# Side-chain swaps in a minibinder against a YopX domain protein

The target is a YopX protein domain-containing protein from Flavobacteriales.

Target sequence: MTVHDLVGSYSIEGSNQEESSLPTYHGILTLSVDENNRIIAQWMIGEHQQNGTGFYKDQILVINFNYEGEDHTIYKGVAVYRCLNKDVLDGFWSEKHGNPLYLGSEYCERIQHSKILN

Starting binder: QESKFEQKLKAALEELEKEAKKASGKDAETFRREAFRALLQFLLENMDDPDYNFYQAAKAFIYLYALLEELEQ

Co-folded model of the target and the binder:
Amino acid sequence: MTVHDLVGSYSIEGSNQEESSLPTYHGILTLSVDENNRIIAQWMIGEHQQNGTGFYKDQILVINFNYEGEDHTIYKGVAVYRCLNKDVLDGFWSEKHGNPLYLGSEYCERIQHSKILN
Amino acid sequence: QESKFEQKLKAALEELEKEAKKASGKDAETFRREAFRALLQFLLENMDDPDYNFYQAAKAFIYLYALLEELEQ
């Protein structure tokens, strides 16, 4: 499996850096590859956009992400995903301003476009 | 020449390796989560370092993952 196999959109479900690991958010993660074979990541969670750049090797995807908060502060973090196959990513994340005692989580499933649904 | 960030990253990984050897009897999944949390926290604490290198940080995750897989056998 190569970095190009990861290209596409994924339905995501995750939890924040807190004691409970129950899912608290859902959204869409879109992955593309730039001219240097780096992952370009975009999240849409509710109305909020998050961006990142990543590195893939040996079934591990690591993304350095950021987003702009309502106060216009740029928040930063790191996510790591185990790429079980091209359709399923299972990850943990932490952001700089989050609670360092806990991990965020994020489970990603590729969005399938069916000709029946077209 | 190896940067200060590279030296700190290697030291962090060496500490995780020592903890892995001491973790005899621990749940493998629990130790895996703790190790990834510790490495993530290290990266976040060093993101503003002028010598910070995300490519080296990403390779550290790849190395840690492989190490933990071997120890779980």

All structures and binding effects described here are computed predictions, not measurements.

## L to S at position 44, D to Y at position 48, F to Y at position 61

The starting binder is our first reference, and this mutant changes three of its contact residues. L44, on helix 2, lies against the target's G77, S94, E95 and K96. D48, in the following loop, forms a salt bridge with that lysine, and F61, on helix 3, rests on target V62 and V80.

Owing to these swaps, the complex is predicted to weaken greatly. No reliable pose emerges. Losing a greasy contact, removing a charge pair and bringing a hydroxyl to the valines could each contribute.

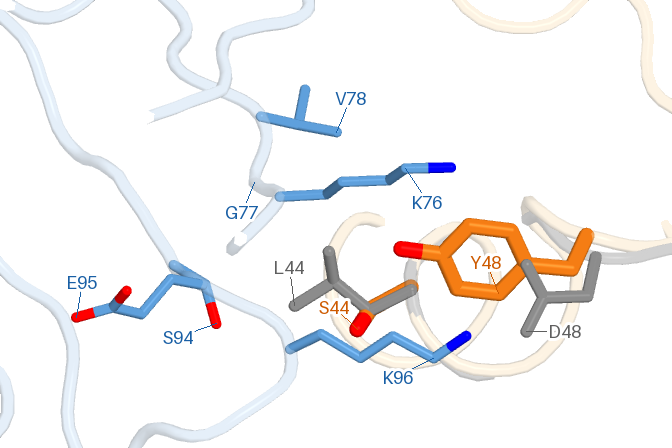
L to S at position 44 and D to Y at position 48, overlaid on the reference pose near target G77, S94 and K96, with old side chains gray, new ones orange and target residues blue. Throughout, dashed lines are the polar contacts of just the one model drawn; some don't hold up in repeat predictions, and the text doesn't count them.

## R to L at position 33

This swap replaces a helix 2 arginine that only grazes the target's F92 and L103.

Following it, predicted binding is reduced. The binder's placement becomes uncertain, which so marginal a contact does not explain.

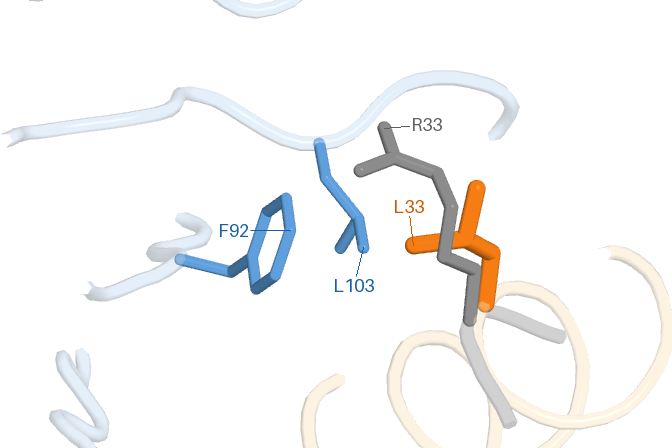
R to L at position 33, beside target F92 and L103.

## R to M at position 37, A to M at position 58, I to D at position 62

The binder's R37 hydrogen-bonds to the backbone of target P100 and leans on L101 and L103. On helix 3, A58 meets target F55 and V62, while I62 meets K57 and I60.

With these swaps in place, the binder is predicted to underperform the reference. There is no trustworthy pose to inspect. Methionine cannot supply arginine's hydrogen bond, and aspartate is a poor partner for the target's I60, but the effects cannot be separated.

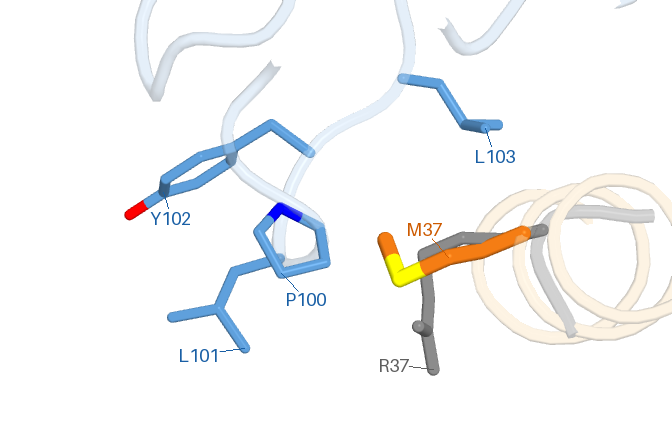
R to M at position 37, beside the target loop from P100 to L103.

## Y to Q at position 65

Here glutamine replaces a helix 3 tyrosine that sits against the target's I60 and R82.

Predicted affinity improves greatly, and this mutant becomes the reference. Q65 touches the same two residues. Nearby, the binder's E69 loses its salt bridge to target R82, and the binder's R32 settles against that arginine despite their like charges. These contacts hardly account for the gain, though a flexible side chain may let the helices seat differently.

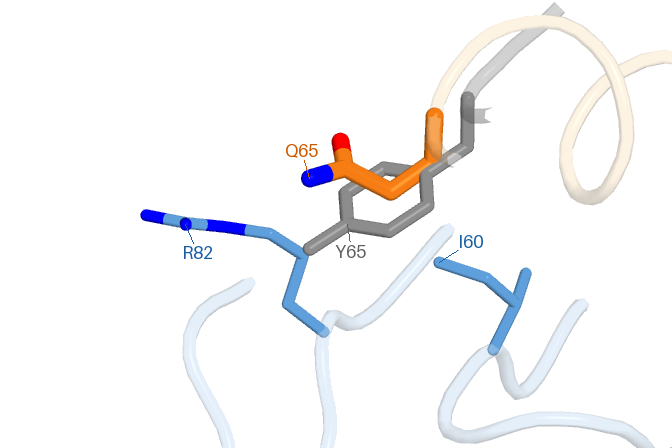
Y to Q at position 65, with target I60 and R82.

## M to Q at position 47

The binder's M47, in the loop after helix 2, lies along the target's K76. The swap keeps roughly its length but makes the tip polar.

This is predicted to be a strongly affinity-reducing change. Q47 still touches K76 and adds a hydrogen bond to target N64, yet the binder's R32 and Q65 slip off R82, and its Q41 leaves P100. Probably the new bond does not repay the cost of desolvating an amide and disturbing the fit elsewhere.

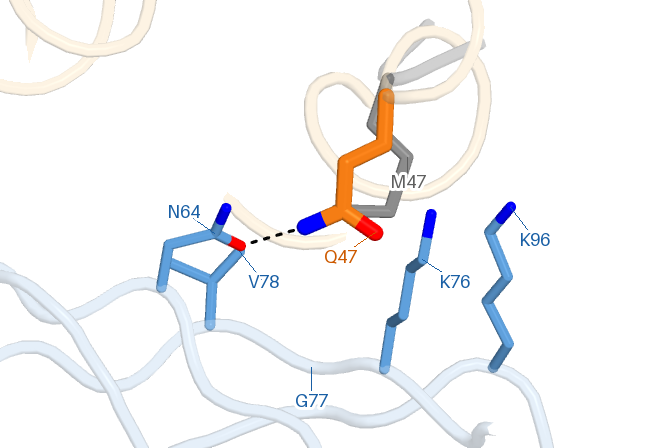
M to Q at position 47, among target N64, K76 and K96.

## E to D at position 29, R to D at position 32, L to V at position 44

All three swaps shorten side chains on helix 2. E29 just brushes the target's R82 and F92, R32 rests on both, and L44 covers G77 and S94 through K96.

Owing to the swaps, the modelled complex weakens sharply. D29 has no lasting contact, and D32 scarcely reaches R82, so the charge reversal yields no salt bridge. V44 touches target V78, S94 and K96 but misses G77 and E95. The binder gains a few contacts, including a hydrogen bond from Y52 to target N64, while its F36 leaves V80. Lost reach along helix 2 is a plausible cause.

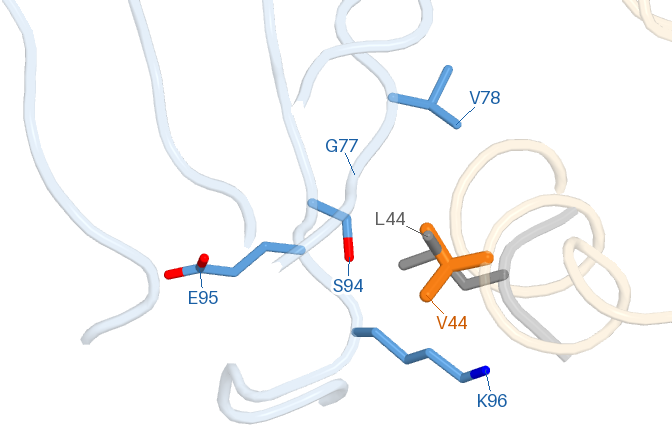
L to V at position 44, with target G77, V78 and S94 through K96.

## A to V at position 58

This swap enlarges the binder's A58, which faces the target's F55 and V62.

Following it, binding is predicted to be reduced. Valine keeps both partners and gains none, while the binder's Q65 loses touch with target R82. The extra bulk may nudge helix 3 in this particular background.

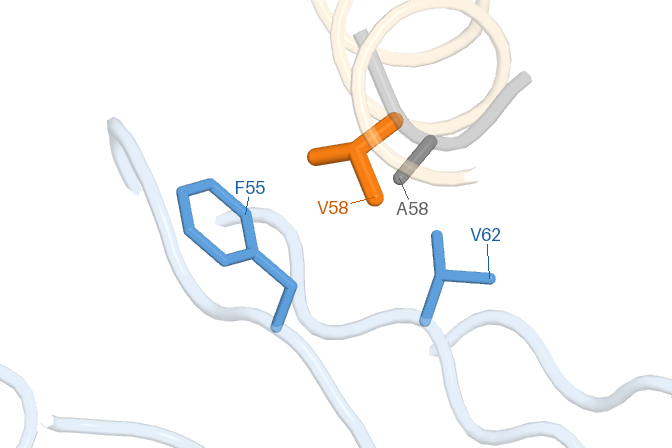
A to V at position 58, facing target F55 and V62.

## E to A at position 14, R to S at position 32, Q to Y at position 65

The binder's E14, on helix 1, has no consistent target contact. R32 lies on the target's R82 and F92, and Q65 on I60 and R82.

With these swaps, the binder is predicted to fall far short of the reference. Y65 keeps the same partners, A14 and S32 make no stable contact, and the binder's R33 loses target F92. Undoing the earlier swap at 65 is a likely contributor, though shortening R32 may matter too.

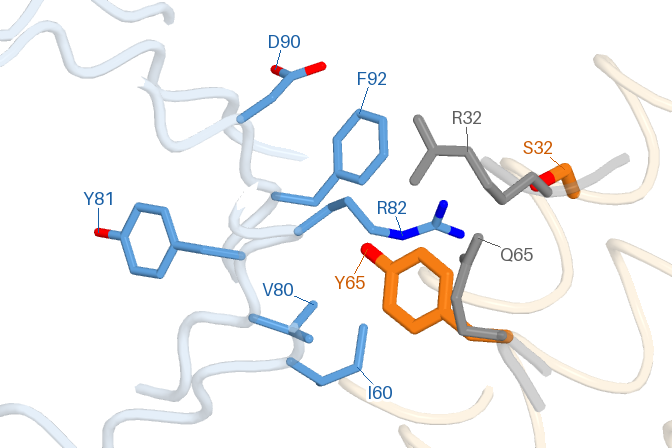
Q to Y at position 65 and R to S at position 32, near target I60, R82 and F92.

## R to K at position 37

In the current reference, the binder's R37 hydrogen-bonds to the backbone of target P100 and touches Y102 and L103. Lysine preserves its charge.

Predicted affinity after the swap is much reduced. K37 keeps Y102 and L103, and its hydrogen bond moves to the backbone of L101. So small a rearrangement does not explain so large a drop.

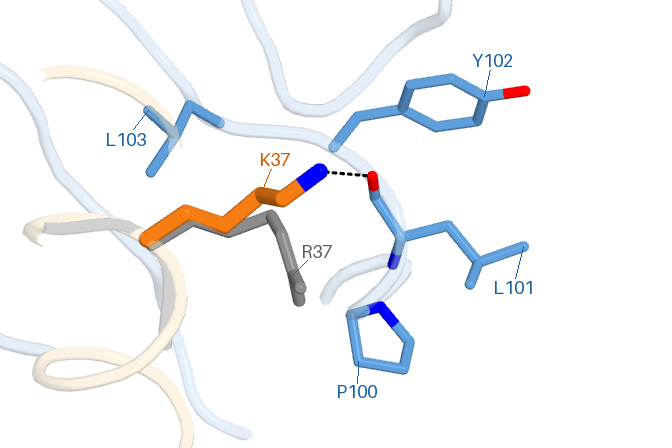
R to K at position 37, against target P100 through L103.

## R to L at position 32, L to W at position 44, D to W at position 48

The binder's R32 contacts target R82 and F92, L44 covers G77 and S94 through K96, and D48 pairs with K96.

The combination is predicted to be strongly affinity-reducing. The binder no longer docks convincingly. Two tryptophans may crowd the area around K96, and neither replaces the negative charge.

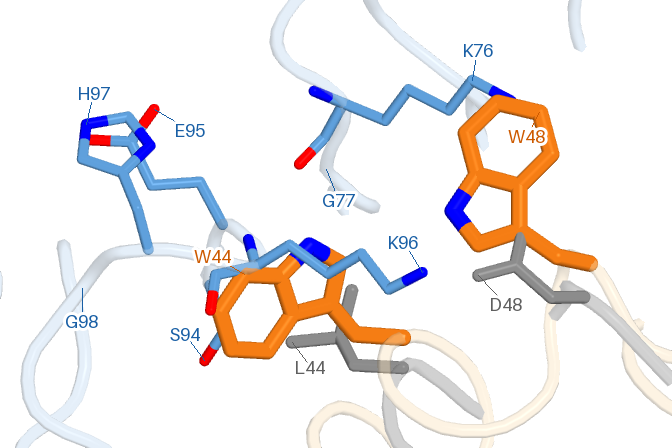
L to W at position 44 and D to W at position 48, overlaid on the reference pose near target K76 and S94 through K96.

## E to R at position 29, L to R at position 40, L to A at position 44

The binder's E29 is peripheral, skimming target R82 and F92. L40 is central, nestled against V78, V80, F92, W93 and S94, with L44 one helical turn along, reaching toward K96.

Owing to these swaps, the complex is expected to weaken severely. No dependable pose is found. I suspect the charge driven into a hydrophobic patch, compounded by the packing alanine gives up.

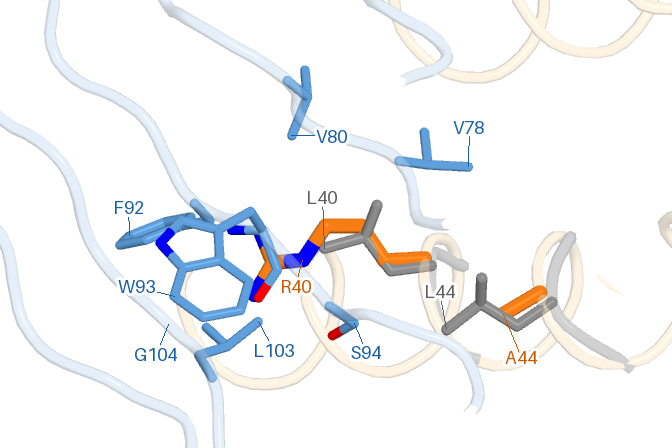
L to R at position 40 and L to A at position 44, overlaid on the reference pose by target V78, V80, F92 and W93.

## D to I at position 48

This mutant changes only the loop aspartate that forms a salt bridge with the target's K96.

Following the swap, predicted binding is greatly reduced. The pose is again uncertain, and this time one residue is responsible. The charge pair probably helps anchor the loop, although a branched side chain could also distort the loop itself.

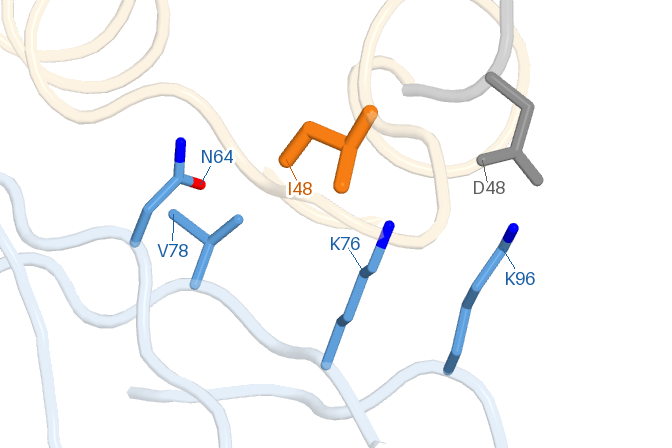
D to I at position 48, overlaid on the reference pose near target K76 and K96.

## F to W at position 36, I to Q at position 62, Q to F at position 65

The binder's F36 sits on target V80 and F92. I62 touches F55, K57, D58 and I60, and Q65 touches I60 and R82.

With these swaps in place, the binder is predicted to outperform the reference, and all three are carried forward. W36 and F65 keep their predecessors' partners, while Q62 stays on I60 and hydrogen-bonds to target D58. The binder's L44 and M47 gain target V78, and M47 also gains N64, though R32, R33 and L40 each shed a contact. Broader aromatic packing and a polar partner for D58 could both help, but no swap is isolated. Evidently a ring at 65 is acceptable in this company.

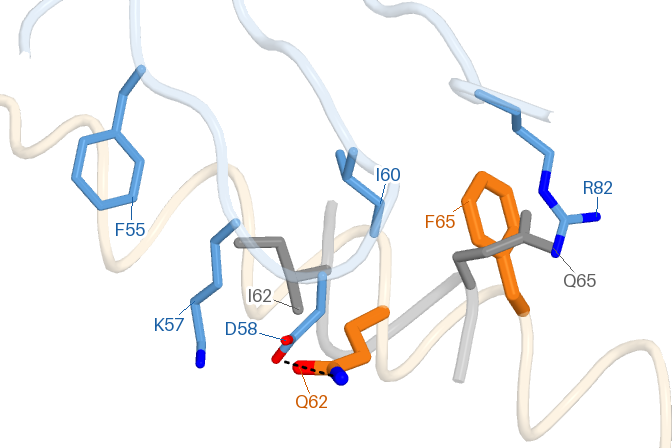
I to Q at position 62 and Q to F at position 65, with target D58, I60 and R82.

## R to K at position 37, M to Q at position 47, F to I at position 54

In the new reference, R37 leans on target L101 and L103. M47 spans N64, K76 through V78, and K96, while the binder's F54 covers target G54, F55, V62 and N64.

Predicted affinity falls steeply. K37 hydrogen-bonds to the L101 backbone. Q47 retains only a hydrogen bond to the G77 backbone, and I54 loses N64. The binder's Q41 gains a bond to target S94, but its Y55 and Q62 lose packing. As with the earlier glutamine at 47, added hydrogen bonds seem poor compensation for a snug fit.

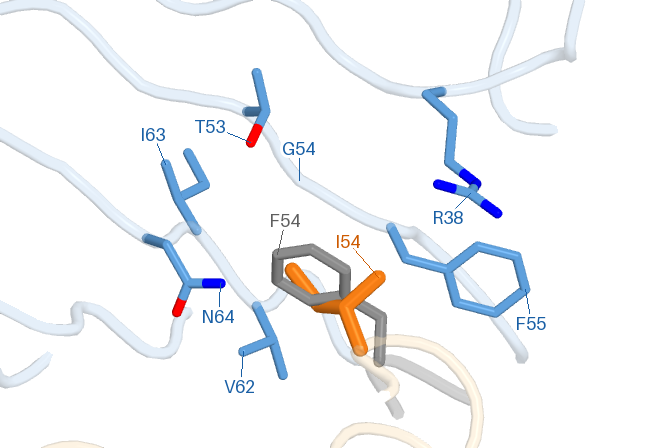
F to I at position 54, over target G54, F55, V62 and N64.

## F to D at position 54, A to M at position 57, Q to V at position 62

These swaps all fall on helix 3. F54 covers the target's G54, F55, V62 and N64, A57 grazes V62, and Q62 bonds to D58 while touching I60.

The set is predicted to be strongly affinity-reducing. No clear pose survives. A carboxylate in place of a well-packed ring is the obvious suspect, but valine also forfeits the bond to D58.

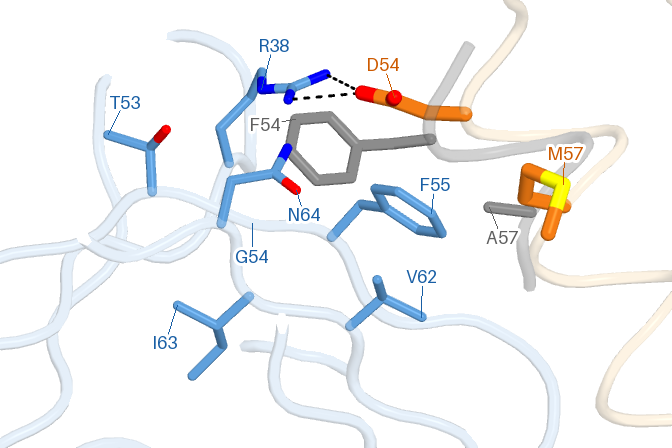
F to D at position 54 and A to M at position 57, near target G54, F55 and V62.

## R to Q at position 33, Q to M at position 41, F to R at position 61

The binder's R33 brushes target L103, and Q41 brushes S94 and P100. F61 is more firmly engaged, on I60 and V80.

Owing to these swaps, the modelled complex weakens greatly. The binder cannot be placed reliably. Arginine at 61 would bring a charge to two aliphatic residues near the target's own R82, though a swap at 33 has already proved costly alone.

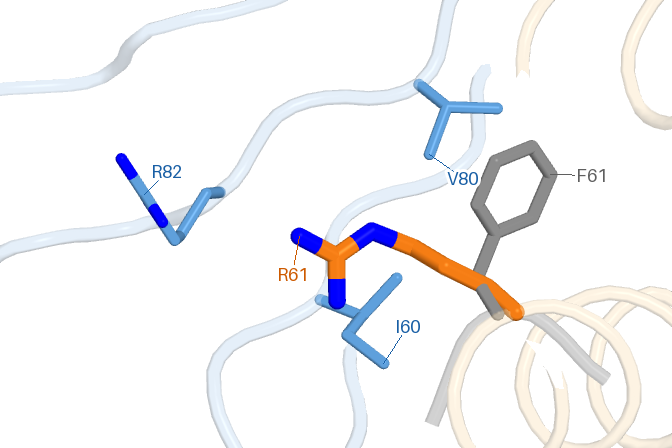
F to R at position 61, with target I60, V80 and R82.

## L to V at position 40, F to L at position 54, Y to F at position 55

The binder's L40 contacts target V78, V80, F92 and W93. F54 covers G54, F55, V62 and N64, and Y55 touches the target's F55 and K57.

Following these swaps, predicted binding is much reduced. V40 loses all those partners and touches only L103, and L54 keeps just G54 and V62. The new phenylalanine retains target F55 alone, while the binder's Q62 and F65 come off I60. Hydrophobicity apparently is not enough without the right reach and shape.

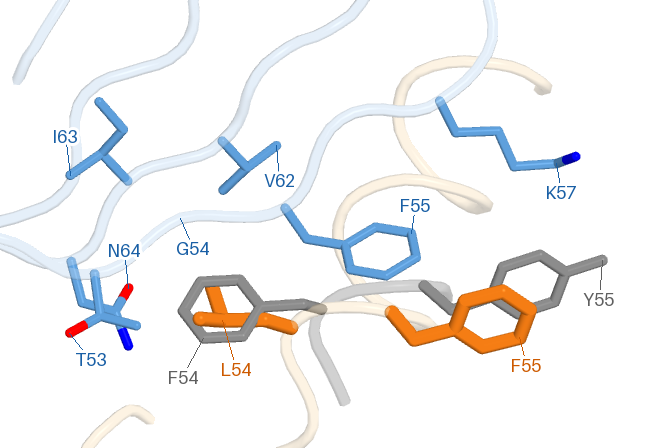
F to L at position 54 and Y to F at position 55, near target G54, F55, K57 and V62.

## R to K at position 37, Y to E at position 55, A to V at position 58

The binder's R37 rests on target L101 and L103, Y55 on F55 and K57, and A58 now on F55 alone.

With these swaps, the binder is predicted to outperform the reference, and all three are kept. K37 hydrogen-bonds to the L101 backbone and keeps L103. E55 touches target F55, with no salt bridge to K57. V58 reaches F55, I60 and V62, plausibly filling space that alanine leaves open. Both K37 and V58 fared worse as single swaps in an earlier reference, so their value probably depends on their surroundings, and the credit cannot be divided.

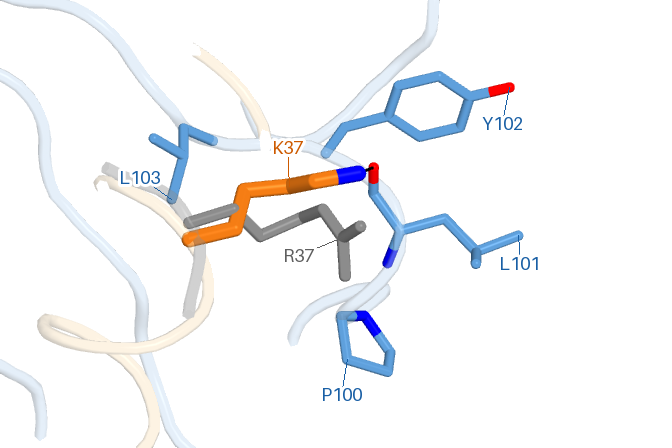
R to K at position 37, alongside target P100, L101 and L103.

## The resulting design and what the target wants

That last mutant is the best overall, predicted to bind far better than the start and with a confidently modelled interface. It carries W36, K37, E55, V58, Q62 and F65.

Final binder: QESKFEQKLKAALEELEKEAKKASGKDAETFRREAWKALLQFLLENMDDPDYNFEQAVKAFQYLFALLEELEQ

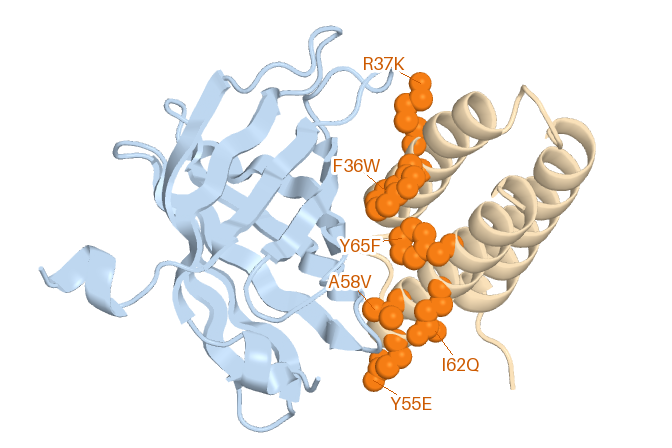
The whole final complex, with the target pale blue, the binder pale orange and side chains that differ from the start as orange spheres.

The predictions favor broad hydrophobic coverage of the target's strands. From helix 2, an aromatic at 36 and leucines at 40, 43 and 44 cover target V78, V80, F92 and W93, extending to K96, with M47 continuing over K76 and G77. From helix 3, phenylalanines at 54 and 61, joined by V58, cover target F55, I60, V62 and V80. Position 65 accommodates glutamine or phenylalanine against I60 and R82, while designs with tyrosine there fare less well.

Around the rim, the favored design offers specific polar partners: D48 for the target's K76 and K96, Y52 for N64, Q62 for D58, and K37 for the L101 backbone.

The single swaps argue against glutamine at 47, leucine at 33 and giving up the acid at 48. The combined swaps suggest, less directly, avoiding charges at 40, 54 and 61, smaller side chains at 40, 44 and 54, and great bulk at 44. At 37 and 58, the predicted preference shifts with the rest of the binder, so swaps there are best judged in combination.